Designing a nanobody against a DUF3253 domain-containing protein

The target is a DUF3253 domain-containing protein from Actinomycetes: MPDRLRAAILALVFARGEGGSCCPSDAARALADEWRPLLPRARELARELARAGEVRLTQGNRSLDPDGEWAGPIRIRPAGDAHG

The starting nanobody, numbered sequentially along its chain, is: EVQLVESGGGLVQPGRSLTLSCAASGFTISDYVMGWYRQAPGKQRELVAAIFEDVGIYADSVKGRFTISRDNAKNSIYLQMNSLRPEDTALYYCAAGEPYEGGVKYWGQGTQVTVSS

Folding the sequences together gives this model.
């Protein structure tokens, strides 16, 4: 399941293009009708991908430190759009 | 030289099915996000479906009717289009991009799908 969540995140980030984004729930919903149990792992995978430089995490207009503490909804964005 | 060559488009009646194919050359699709986009006259190009590894994602307007698939041995992707509607009429493009870089790196020239009575 984690490998499939990772693939869903990357497919969604690509598909929504430059300036686009997805949230962890989008990836979870792509894989299962009962998607809420997948949310904690989807959030952790988003963090892992950001540590690896493969995506960026944002809240509103702020880029998030993947090693920091953050609460609430996040957006997952392409890494190549760091300077916007 | 990189090429994406679409085929399988045509004129069909509403409710019928079509299968689109996209053959890639010049790169190996297994490491790419592959996708189908479409553009109707006067509208912006929009995502239809994308696939990375064995995971497909879909636009809401086609979910349940269209299925994206890949065949790494043939270096090709496919779009199975069932229950076609007039609003599916568009030029359909194959697309490829690297998962880390965002955005489409390679585009095909497109294949026309027309759904009309």
């Amino acid at each position: 399941m984690p490998d499939r969540l990772r693939a869903a995140i990357l497919a969604l980030v690509f598909a929504r293009g430059e300036g686009g984004s997805c949230c962890p729930s989008d990836a979870a919903r792509a894989l299962a009708d009962e998607w809420r149990p997948l949310l904690p792992r989807a959030r952790e995978l988003a963090r892992e991908l950001a540590r690896a430089g493969e995506v960026r995490l944002t809240q509103g207009n702020r880029s998030l430190d993947p090693d920091g503490e953050w609460a609430g909804p996040i957006r997952i964005r392409p890494a190549g759009d760091a300077h916007g | 030289e990189v090429q994406l060559v679409e085929s399988g488009g045509g004129l069909v009646q509403p409710g019928r099915s079509l299968t689109l194919s996209c053959a890639a050359s010049g790169f190996t699709i297994s490491d790419y996000v592959m996708g189908w986009y479409r553009q109707a006259p006067g509208k912006q190009r929009e995502l239809v479906a994308a696939i990375f590894e064995d995971v497909g994602i879909y636009a809401d307007s086609v979910k349940g009717r269209f299925t994206i698939s890949r065949d790494n041995a043939k270096n090709s992707i496919y779009l199975q289009m069932n229950s076609l509607r007039p609003e599916d009429t568009a030029l359909y493009y194959c697309a490829a991009g690297e998962p880390y870089e965002g955005g489409v790196k390679y585009w095909g020239q497109g294949t026309q799908v027309t759904v009309s009575s």

Every structure and binding outcome here is a computed prediction, and nothing has been measured.

The first trial makes I57H in the binder's CDR2 loop and Y100F in CDR3. I57 rests against target A11 and L12, and Y100 against target E54. Is the pair beneficial, detrimental or neutral? Detrimental, by prediction, so the starting design remains the baseline. H57 trades target A11 for A15, while F100 reaches target R6, L10, L49, E54 and V55. Placing a polar histidine on a nonpolar stretch of helix may cost more than the phenylalanine gains.

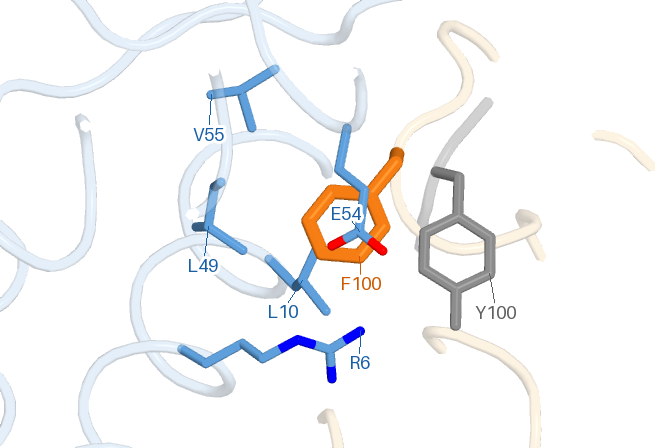
Y100F beside target R6, L10, L49, E54 and V55, with the old side chain gray, the new one orange and target residues blue. The close-ups each come from a single predicted structure, whose polar contacts are dashed; a bond that most other predictions lack is treated as absent in the text.

Next come I57L, at the same contact with target A11 and L12, and G103P, at a CDR3 glycine that grazes target F14. Is this variant a tighter or looser binder? Looser, the prediction says. It has no reliable placement on the target, so contacts cannot explain the result. Leucine's different branching or proline's rigid backbone could be responsible.

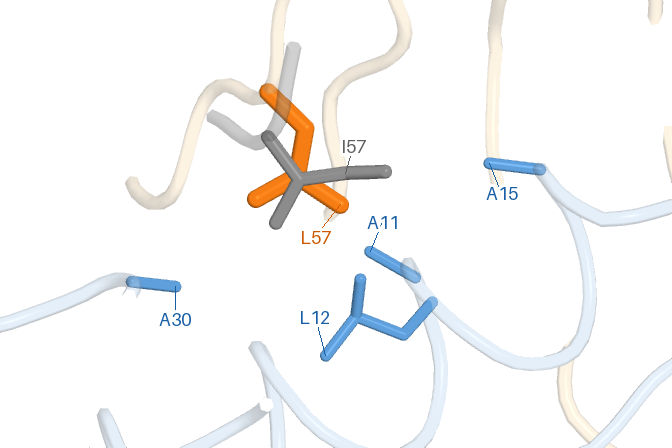
I57L with target A11, L12, A15 and A30.

In CDR1, V33 touches target A11 and F14. In CDR3, Y100 meets target E54, while E101 has no lasting partner. Suppose V33L, Y100H and E101D are introduced: is binding predicted to drop? No, it stays about level, and the baseline is kept. L33 adds target L10, but binder P99 loses it, and H100 only skims the surface. Gains and losses may cancel.

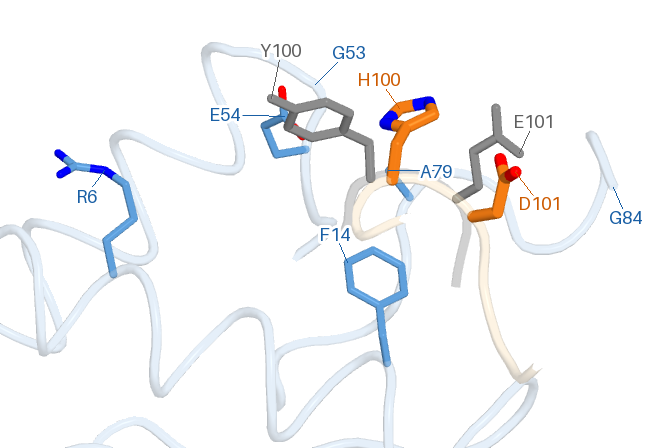
Y100H and E101D with target residues including G53, E54 and A79.

Y100K and G103I replace the tyrosine against target E54 and the glycine near target F14. Do they make the nanobody bind better? Yes, predicted binding goes up, and both enter the baseline. K100 stays against target E54 and adds a backbone hydrogen bond to target A79. I103 brushes target F14 and E18, and binder E53 gains a salt bridge to target R6. A flexible, positive lysine plausibly suits its acidic neighbor, though neither mutation is tested alone.

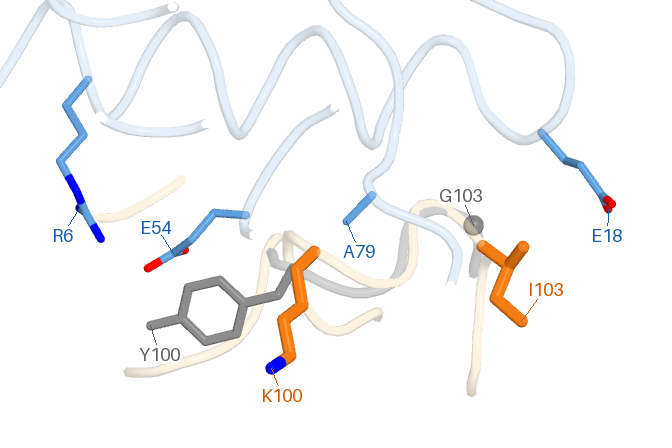
Y100K and G103I with target R6, E18, E54 and A79.

In CDR2, V55 nestles among target R4, A7, A8 and L31. In CDR3, A96 lightly touches target F14 and V104 leans on it. Do V55A, A96I and V104M compromise binding? Yes, the predicted loss is large. A55 keeps only target A7 and A8, and binder D54 loses its salt bridge to target R4. I96 finds no stable partner, and M104 moves to target A15. Thinner packing at both patches is a likely cause.

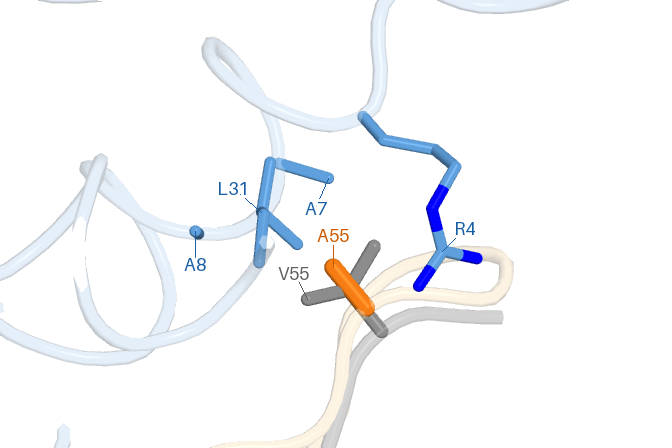
V55A with target R4, A7, A8 and L31.

D54E lengthens the CDR2 residue paired with target R4, K100D reverses the charge beside target E54 and A79, and I103G removes a side chain near target F14 and E18. Is the set beneficial, detrimental or neutral? It is predicted to be detrimental. The salt bridge to R4 and the backbone bond to A79 both disappear. Binder D100 still touches target E54, where like charges probably repel.

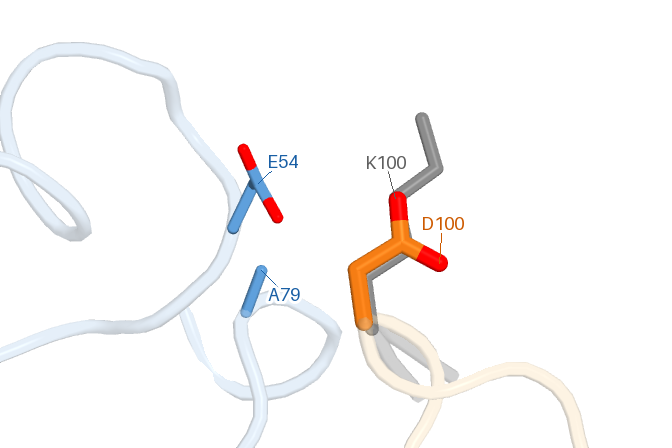
K100D with target E54 and A79.

V33Y enlarges the residue on target A11 and F14, while F52I removes a CDR2 ring lying across target A7, L10 and A11. Is the variant tighter or looser than the baseline? Far looser by prediction, with no dependable bound arrangement. That leaves no contacts to interpret, but tyrosine may crowd the helix, and isoleucine may cover it less well than a flat ring.

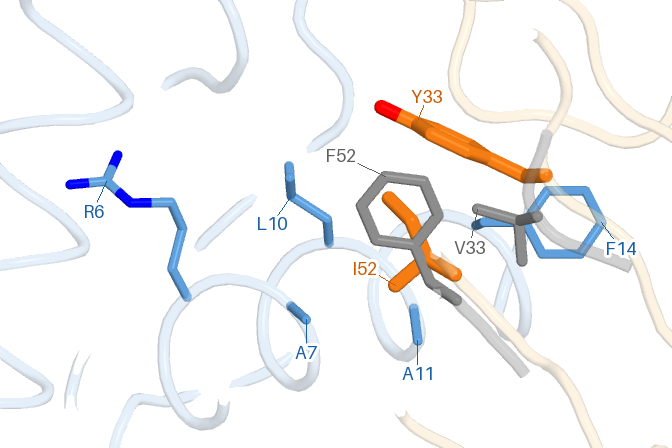
F52I and V33Y with target R6, A7, L10, A11 and F14.

Binder I57 sits on target A11 and L12, E101 grazes target P78, and G102 shares a backbone hydrogen bond with target E18. With I57L, E101D and G102R, is binding predicted to drop? Yes, sharply. L57 keeps the same partners and D101 has no consistent one. R102 bonds to the backbone of target A79 instead of E18. Glycine may allow a loop shape that arginine cannot easily adopt, although the other mutations could contribute.

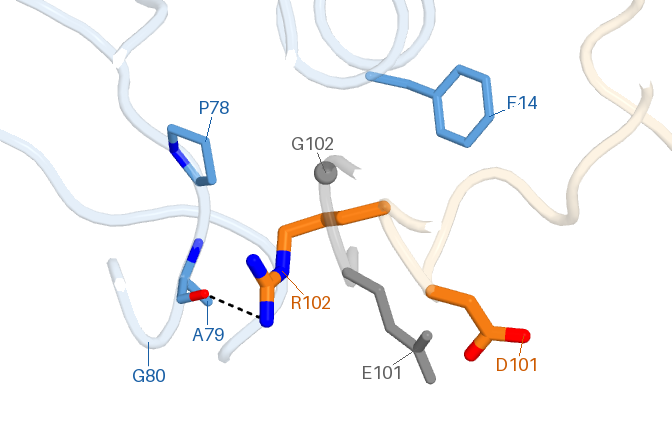
G102R and E101D with target F14, P78, A79 and G80.

Another trial combines D54E, at the salt bridge to target R4, with K100Y and I103G, which restore the original residues near target E54, A79 and F14. Does the binder become less sticky? Yes, it is predicted to. Y100 lies against target L10 and E54 without the bond to A79, and the new glutamate scarcely reaches R4. The same bonds vanish in the trial containing K100D, suggesting that charge repulsion is not the whole explanation there.

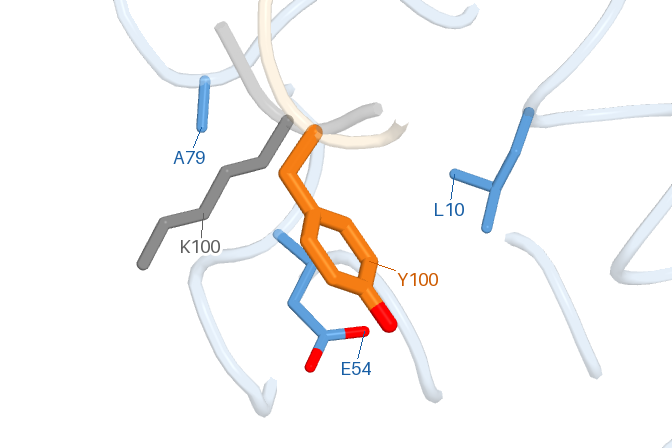
K100Y with target L10, E54 and A79.

In CDR2, A50 just reaches target A11 and A15, and F52 covers target A7, L10 and A11. In CDR3, P99 also touches L10. Do A50M, F52I and P99F improve binding? No, predicted binding is much worse, and no convincing complex emerges. F52I is shared with an earlier variant that could not be placed, which casts suspicion on losing the ring, but both trials also add bulk nearby.

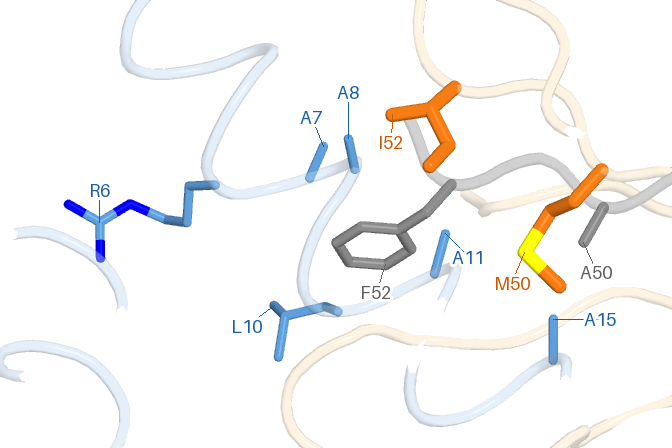
F52I and A50M with target residues including A7, L10, A11 and A15.

Binder E53, in CDR2, forms a salt bridge with target R6 and touches A7, while G97, in CDR3, skims target F14. Do E53Y and G97M compromise binding? No, the variant is predicted to roughly match the baseline, which stays in place. Y53 gives up the salt bridge, while M97 settles against target F14 and A15. New nonpolar contact may offset the lost charge pair.

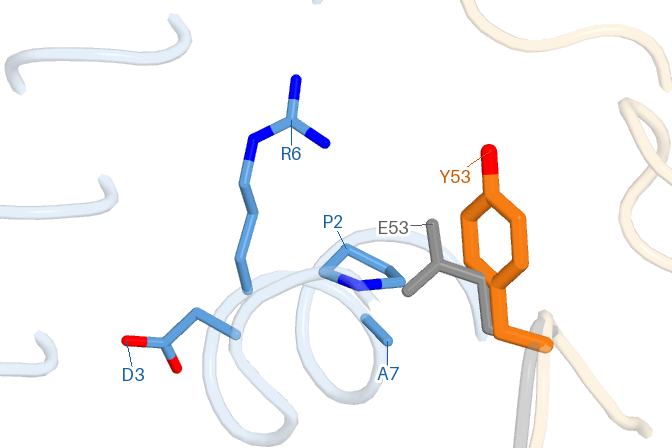
E53Y with target P2, D3, R6 and A7.

V33I alters the contact with target A11 and F14, P99R replaces the proline on target L10, and E101S removes a charge near target P78. Beneficial, detrimental or neutral? Beneficial in the prediction, and all three join the baseline. I33 extends to target L10 and binder I103 settles onto target E18, while R99 and S101 make only glancing contacts. Fuller packing may outweigh the losses, which include binder Y37's hydrogen bond to target A15 and binder E53's salt bridge.

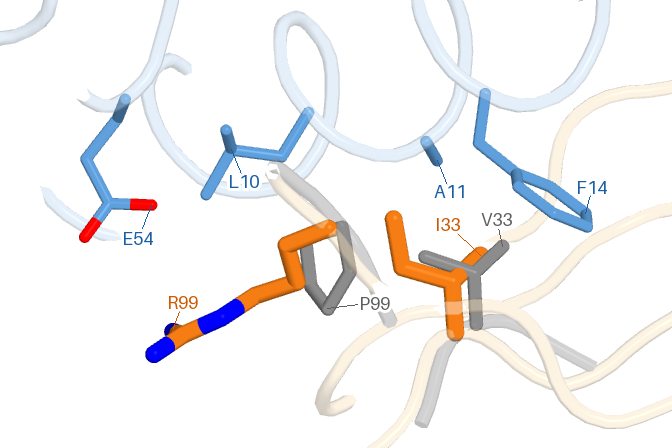
V33I and P99R with target L10, A11, F14 and E54.

Binder D54 pairs with target R4, I57 now spans target A11, L12 and A15, and E98 in CDR3 brushes target F14. Do D54E, I57G and E98M give a tighter or looser binder? A much looser one is predicted, and its position on the target is uncertain. Glycine has no side chain to cover the nonpolar helix surface, a plausible cost that this combination cannot isolate.

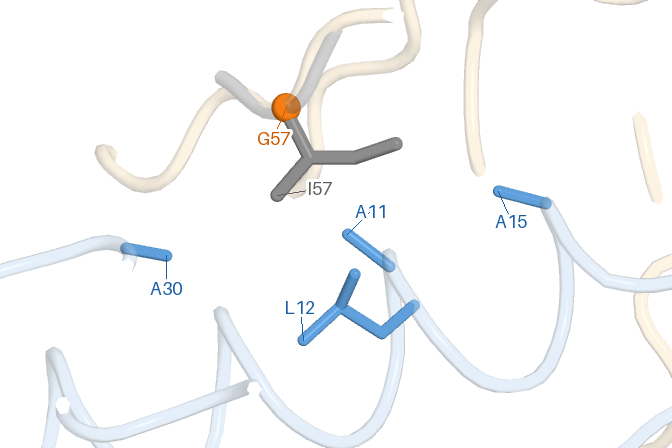
I57G, with the variant laid onto the earlier design's pose, beside target A11, L12, A15 and A30.

Several CDR3 residues touch the target only lightly: G97 at target F14, S101 at target E18, P78 and G80, and G102 at target F14, G17, E18 and P78. If G97F, S101D and G102F are introduced, is binding predicted to drop? Yes, by a lot. F97 presses on target F14 and A15, but the binder shifts, and its K100 loses hold of target E54 and A79. D101 has no steady partner and F102 makes little contact. Rings in place of glycines may push the loop out of position.

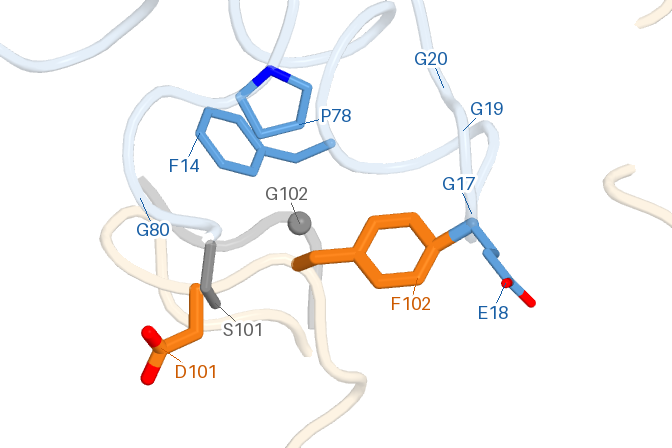
G102F and S101D with target residues including F14, E18, P78 and G80.

G97Y changes the glycine near target F14. K100R changes the lysine that lies against target E54 and now bonds to the backbones of target A79 and G80. Does the binder become less sticky? Yes, far less in the prediction. Y97 meets target F14 and A15, but binder V104 loses F14, binder I103 loses target E18, and R100 merely brushes A79. The ring may displace its neighbors, or arginine may fit poorly despite keeping the charge.

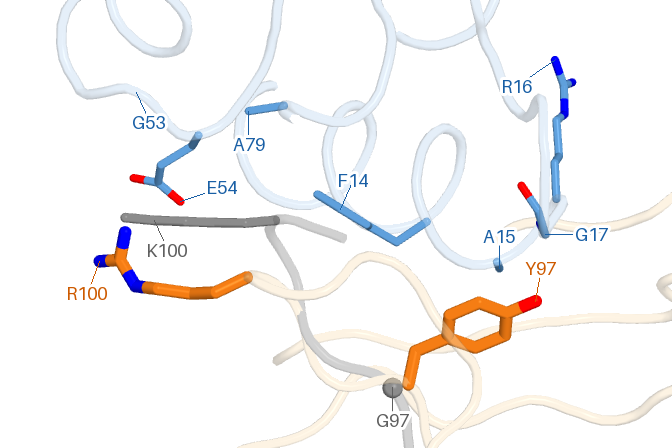
K100R and G97Y with target residues including F14, A15, E54 and A79.

Binder E53 rests on target A7, I57 covers target A11, L12 and A15, and S101 skims target E18, P78 and G80. Do E53D, I57V and S101F make it bind better? Yes, predicted binding rises, and all three are kept. F101 lies against target G80, V57 retains A11 and L12, and D53 only grazes A7. The new ring contact may help, while valine preserves isoleucine's branching close to the backbone. The gain comes even though binder D54 loses its salt bridge to target R4.

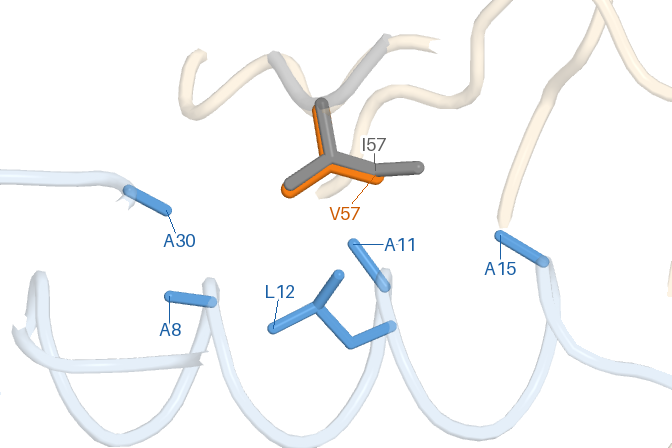
I57V with target A8, A11, L12, A15 and A30.

This variant is the best overall, with a confidently modelled interface and far better predicted binding than the start. It carries V33I, E53D, I57V, P99R, Y100K, E101F and G103I: EVQLVESGGGLVQPGRSLTLSCAASGFTISDYIMGWYRQAPGKQRELVAAIFDDVGVYADSVKGRFTISRDNAKNSIYLQMNSLRPEDTALYYCAAGERKFGIVKYWGQGTQVTVSS

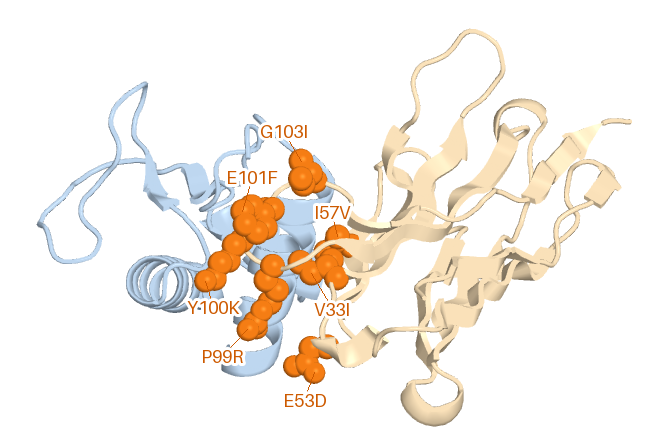
The whole final complex, with the target pale blue, the binder pale orange and side chains that differ from the start as orange spheres.

The predictions favor a closely fitted nonpolar surface along the target helix from R4 to A15. On the binder, that means a medium aliphatic residue at 33, phenylalanine at 52, valine at 55, and valine or isoleucine at 57. Binder Y37, A50 and V104 join I33 around target F14, and framework L47 covers target A15.

In CDR3, they favor a loop that can lay its backbone against the target's loops. Binder K100 hydrogen bonds this way to target A79 and G80, and G102 to target E18. Positive side chains at 99 and 100 suit target E54, with which R99 forms a salt bridge in the final model. Nonpolar F101 and I103 add contact with target G80, E18 and A82. Salt bridges to target R4 and R6 appear dispensable, since the best design has neither.

Because mutations always come in groups, the warnings are tentative. The predictions disfavor variants that shrink binder 52 or 55, put tyrosine at 33 or glutamate at 54, or use histidine, leucine or glycine at 57. They also disfavor aromatic rings at 97 and bulky replacements for G102, even when the new side chain makes contacts of its own.